Interviewer: The starting design is an antibody Fv: VH: QITLKESGPTLVKPTQTLTLTCTVSGFSLTSANVHWIRQPPGKALEWLGVIHTLGFTTYNAAFMSRLTITKDNSKNQVVLTMNNMDPVDTATYYCARNERWAEYLDYWGQGTLVTVSS VL: DIQMTQSPSSLSASVGDRVTITCKASQDIDDDVAWYQQKPGKAPKLLIYDASNRFTGVPDRFSGSGYGTDFTFTISSLQPEDIATYFCQQYEEYPKTFGQGTKLEIK

Its target is a helix-turn-helix domain-containing protein from Endozoicomonas: MDKPTPGEVIRTYRESRGITLTSMSRVLYCSKSELSLFENNRKPIGKLRRLLWSTIIPEWTPDMLTHEGQKPCNDWQ

How does the design sit?

Designer: Every structure and outcome here is a computational prediction, with no assay behind it. Binder residues are marked HC or LC, for heavy or light chain, and numbered sequentially along each chain.

CDR-H2 lies against the target helix bearing R11, T12, E15 and S16. CDR-H3 reaches target R11, T20, L21, S36 and N40. The light chain covers the target's G18 to T20 loop and meets its T22, R26 and K32.

Interviewer: Does HC F56K increase binding, decrease it or leave it unchanged?

Designer: Predicted binding decreases sharply. The phenylalanine rests against target T12, E15 and S16, while the lysine variant cannot be placed reliably. A flexible, charged chain probably makes a poor substitute for a flat ring on this helix. The starting design remains the incumbent, our best so far.

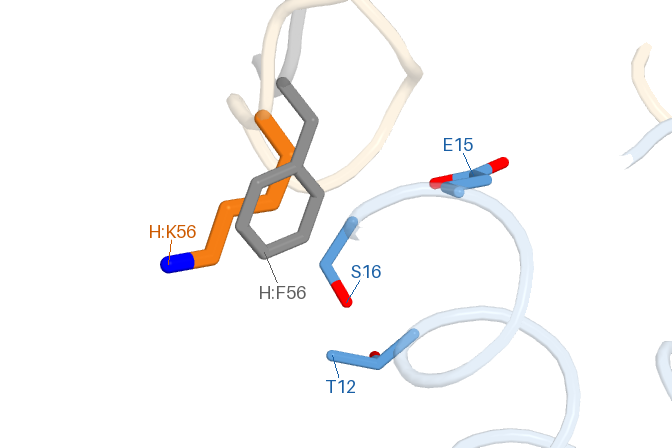
HC F56K beside target T12, E15 and S16, with the old side chain gray, the new one orange and target residues blue. Only one of the repeated predictions is pictured each time, with dashes for its possible hydrogen bonds; the discussion ignores those that don't recur across predictions.

Interviewer: How would HC T53Y change the interaction?

Designer: It is expected to weaken it greatly, so threonine stays. That residue hydrogen-bonds to target E15, and with tyrosine the binding geometry is uncertain. Both have a hydroxyl, but tyrosine holds it much farther out, on a ring that may not fit.

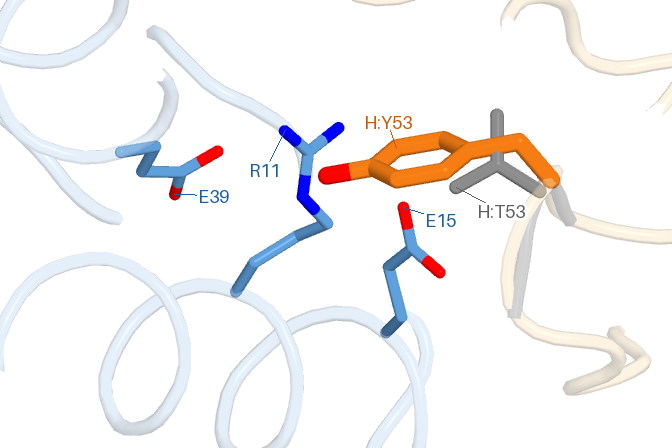
HC T53Y, laid onto the earlier design's pose, with target R11, E15 and E39.

Interviewer: Could LC Y94R cost the binder some grip?

Designer: Yes, the modelled grip loosens a great deal, and the mutation is dropped. Tyrosine lies against target G18 and T20, whereas arginine yields no dependable arrangement. Glycine leaves the loop's backbone accessible, which plausibly suits a ring.

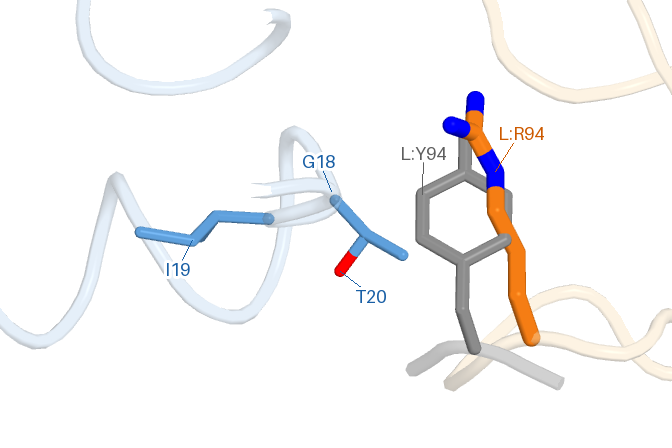
LC Y94R with target G18, I19 and T20.

Interviewer: Does HC F56N weaken or strengthen the association?

Designer: It weakens the predicted association severely. No trustworthy placement replaces the ring's contacts with target T12, E15 and S16. Since both a charged and a neutral polar residue fare badly, the likely need is broad hydrophobic surface. Phenylalanine stays.

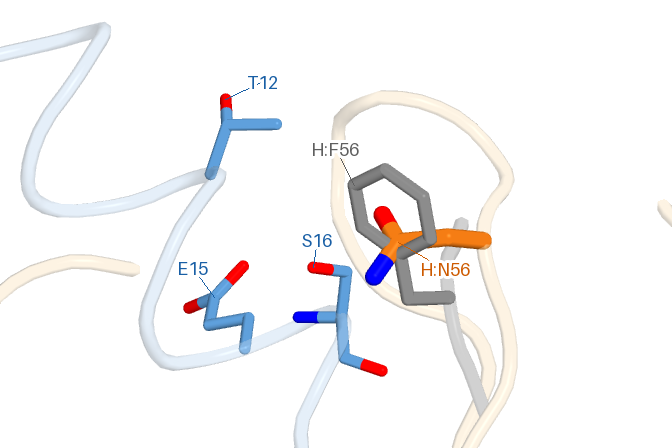
HC F56N with target T12, E15 and S16.

Interviewer: Does LC D32S improve recognition?

Designer: No, computed recognition is about the same, and the incumbent stands. Aspartate hydrogen-bonds to target T22 and forms a salt bridge with K32. Serine hydrogen-bonds to both, while LC E92 gains packing against target R26, which may offset the lost charge pair.

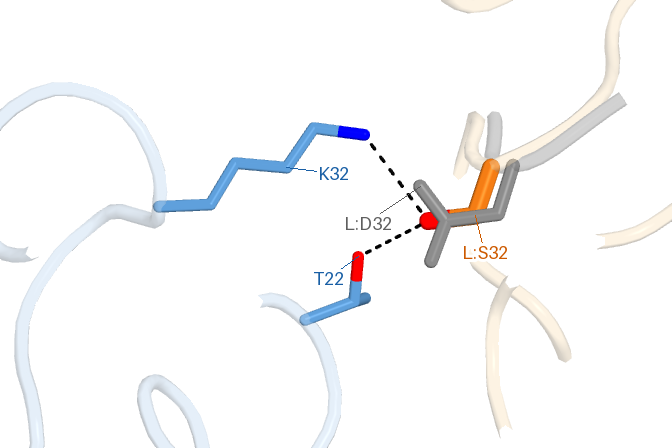
LC D32S with target T22 and K32.

Interviewer: How would you classify the effect of LC D30G?

Designer: Predicted binding is essentially unchanged, so aspartate stays. Its salt bridge with target R26 disappears, and glycine only grazes that arginine. The bridge seems to bring little net benefit, as often happens where water competes for the charges.

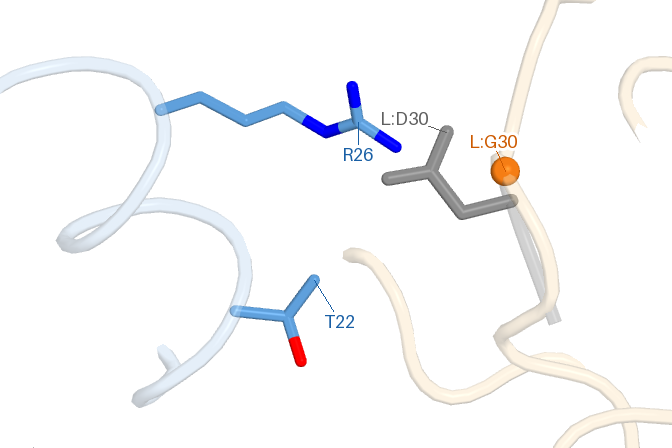
LC D30G with target T22 and R26.

Interviewer: What would HC R100D do to the interaction?

Designer: It is predicted to strengthen it greatly, and this variant becomes the incumbent. The arginine contacts target R11 and hydrogen-bonds to N40, but puts two positive charges close together. Aspartate forms a salt bridge with R11 instead, and HC T53 gains a backbone hydrogen bond to target E15.

Turning repulsion into attraction apparently outweighs the losses: HC W101 gives up its contacts with target S36 and N40, and HC E103 its salt bridge with target R14.

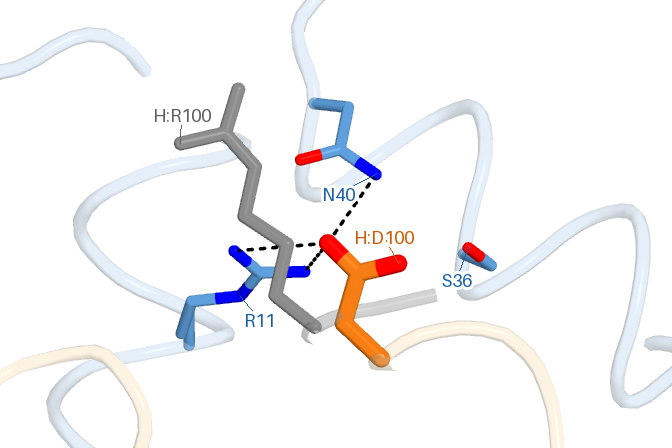
HC R100D with target R11, S36 and N40.

Interviewer: Could HC D100S cost this new incumbent some grip?

Designer: Yes, the computed grip loosens, so aspartate is kept. Serine loses the salt bridge and merely brushes target R11, R14, L21 and N40. That suggests the negative charge contributes something beyond removing the arginine's repulsion.

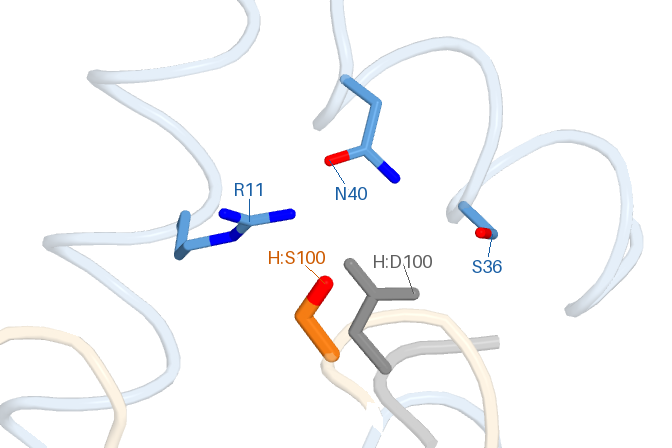
HC D100S with target R11, S36 and N40.

Interviewer: Is the association weaker or stronger with LC D32R?

Designer: Far weaker in the prediction, and the incumbent holds. Arginine still contacts target T22 and hydrogen-bonds to it, but the salt bridge with target K32 becomes a meeting of like charges. HC E103 gains bonds to target T22 and K32 while losing its packing on T20, and HC D100 loses packing against target R11. Since serine is tolerated here, the added positive charge or bulk is the likelier problem than the missing bridge.

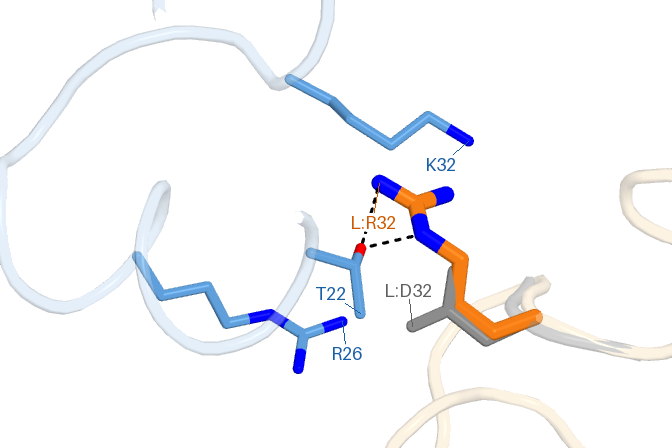
LC D32R with target T22, R26 and K32.

Interviewer: Does HC H52T confer better recognition?

Designer: No, modelled recognition worsens, and histidine stays. Both residues lie against target E15, and threonine even adds a hydrogen bond to it. However, HC T53 trades its backbone bond to E15 for a bond to target R11, and LC Y94 loses contact with target I19. Histidine may support the surrounding arrangement better.

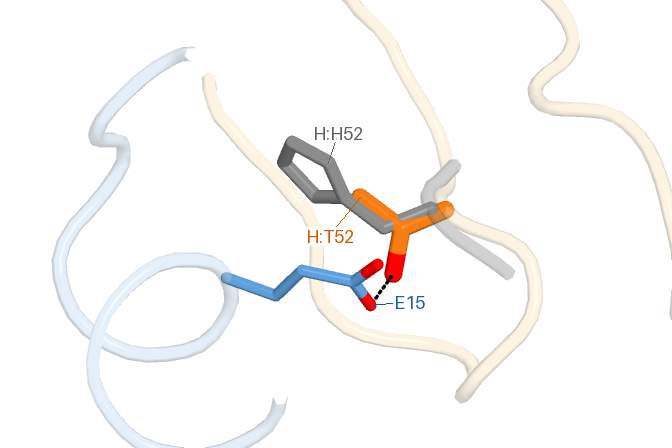
HC H52T with target E15.

Interviewer: With HC D100 now in place, does LC D32S raise binding, lower it or leave it alone?

Designer: Predicted binding is again about the same, and the mutation is not carried forward. Aspartate packs against target T22 and pairs with K32, while this time serine scarcely reaches T22. That salt bridge looks dispensable in both backgrounds.

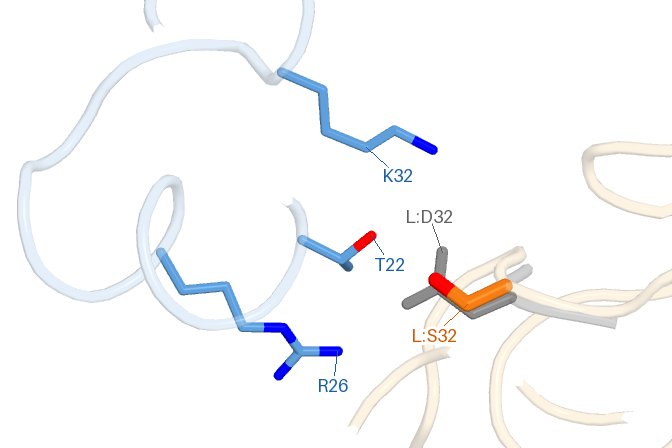
LC D32S with target T22, R26 and K32.

Interviewer: How would HC N33D alter the interaction?

Designer: It is expected to weaken it, so asparagine remains. This CDR-H1 residue only skims target E15, but aspartate places a negative charge beside that glutamate. The shapes are so similar that repulsion is the likely cause.

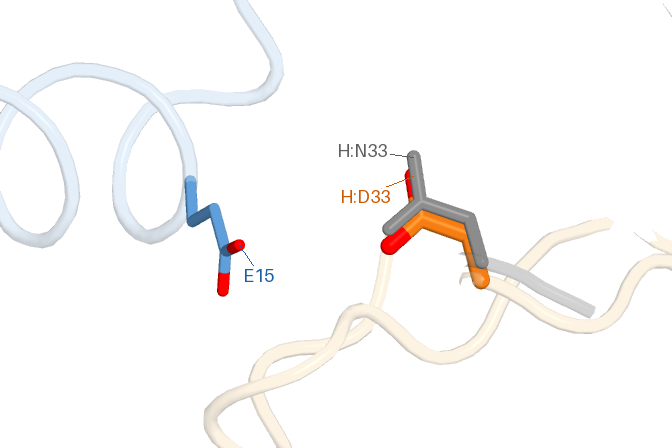
HC N33D with target E15.

Interviewer: Might HC A102L cost any grip?

Designer: Yes, the predicted grip loosens greatly, and alanine is retained. Alanine lightly touches target L21, whereas leucine finds no lasting contact. HC T53 also loses its backbone bond to target E15, and HC D100 its packing against target R11. Extra bulk may disturb CDR-H3, though the contacts do not show how.

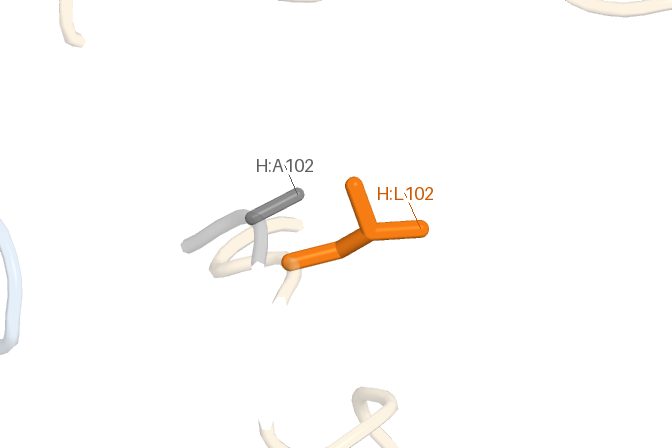
HC A102L, with no target residue close enough to be drawn.

Interviewer: Does HC E103D weaken or strengthen the association?

Designer: It strengthens the computed association and joins HC R100D in the incumbent. Glutamate rests against target T20 and L21 and hydrogen-bonds to the L21 backbone. Aspartate keeps those contacts and adds bonds to the backbone and side chain of target T22, while LC D32 gains a salt bridge with target R26. The charge is the same, so the shorter chain probably seats its carboxylate better at the start of this helix, where backbone NH groups are available.

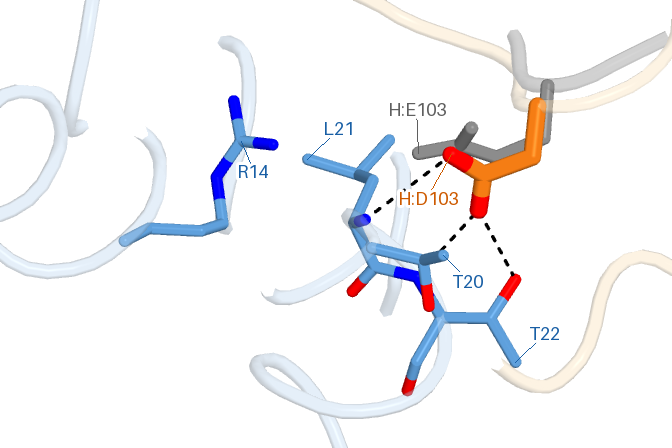
HC E103D with target R14, T20, L21 and T22.

Interviewer: Is recognition improved by HC H52I?

Designer: No, predicted recognition is far worse, so the incumbent stands. Histidine lies against target E15, but the isoleucine variant has no reliable placement. Threonine and isoleucine both branch near the backbone, which may fit poorly here, and isoleucine also offers the glutamate no polar group.

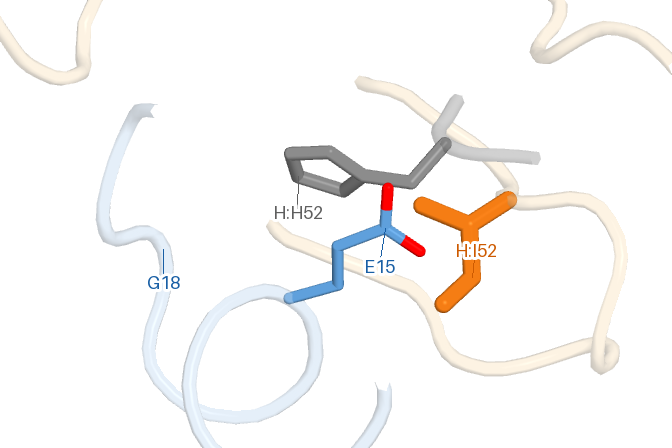
HC H52I with target E15 and G18.

Interviewer: Is binding increased, decreased or unchanged by LC D30F?

Designer: Predicted binding increases, and the mutation is kept. The salt bridge with target R26 gives way to a ring packed against that arginine. LC D32 gains a hydrogen bond to target T22, while HC D103 loses its bond to that side chain and LC E92 its backbone bond to target S23. Since glycine made little difference earlier, the gain probably comes from the ring's surface rather than from removing the charge.

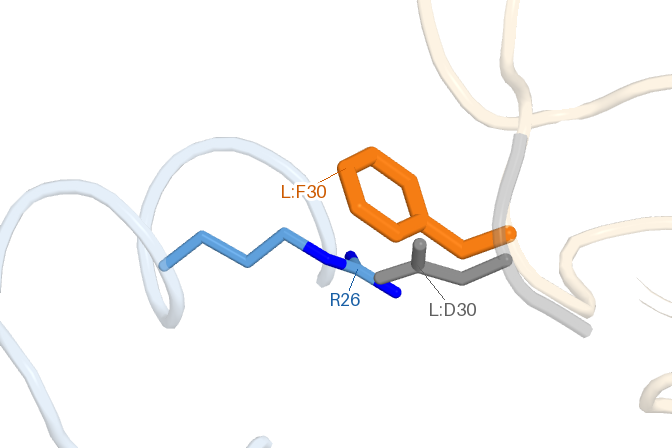
LC D30F with target R26.

Interviewer: Which design ranks highest overall?

Designer: HC R100D + HC E103D + LC D30F, which is predicted to bind far better than the start and has a confidently modelled interface. Its sequence is: VH: QITLKESGPTLVKPTQTLTLTCTVSGFSLTSANVHWIRQPPGKALEWLGVIHTLGFTTYNAAFMSRLTITKDNSKNQVVLTMNNMDPVDTATYYCARNEDWADYLDYWGQGTLVTVSS VL: DIQMTQSPSSLSASVGDRVTITCKASQDIFDDVAWYQQKPGKAPKLLIYDASNRFTGVPDRFSGSGYGTDFTFTISSLQPEDIATYFCQQYEEYPKTFGQGTKLEIK

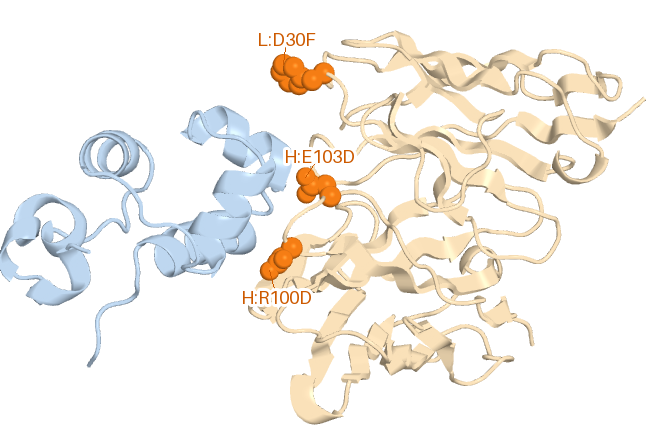
The final complex, with the target pale blue, the binder pale orange and the side chains of HC R100D + HC E103D + LC D30F as orange spheres.

Interviewer: So what does this target want from a binder?

Designer: The predictions favor aspartates in CDR-H3: HC D100 to pair with target R11, and HC D103 to meet the backbone of target L21 and T22. They favor aromatic rings at HC F56 against the target's T12 to S16 stretch, LC Y94 over its G18 to T20 loop, and LC F30 against its R26. Around target E15, they prefer the polar ring of HC H52 and the small hydroxyl side chain of HC T53. HC L54, LC D50 and LC E92 also make contacts, but no trial tests them.

LC position 32 accepts aspartate or serine. The predictions argue against bulk at HC positions 53 and 102, branched replacements for HC H52, and polar substitutes for HC F56 or arginine for LC Y94. They also disfavor like charges: a positive side chain beside target R11 or K32, or a negative one beside target E15.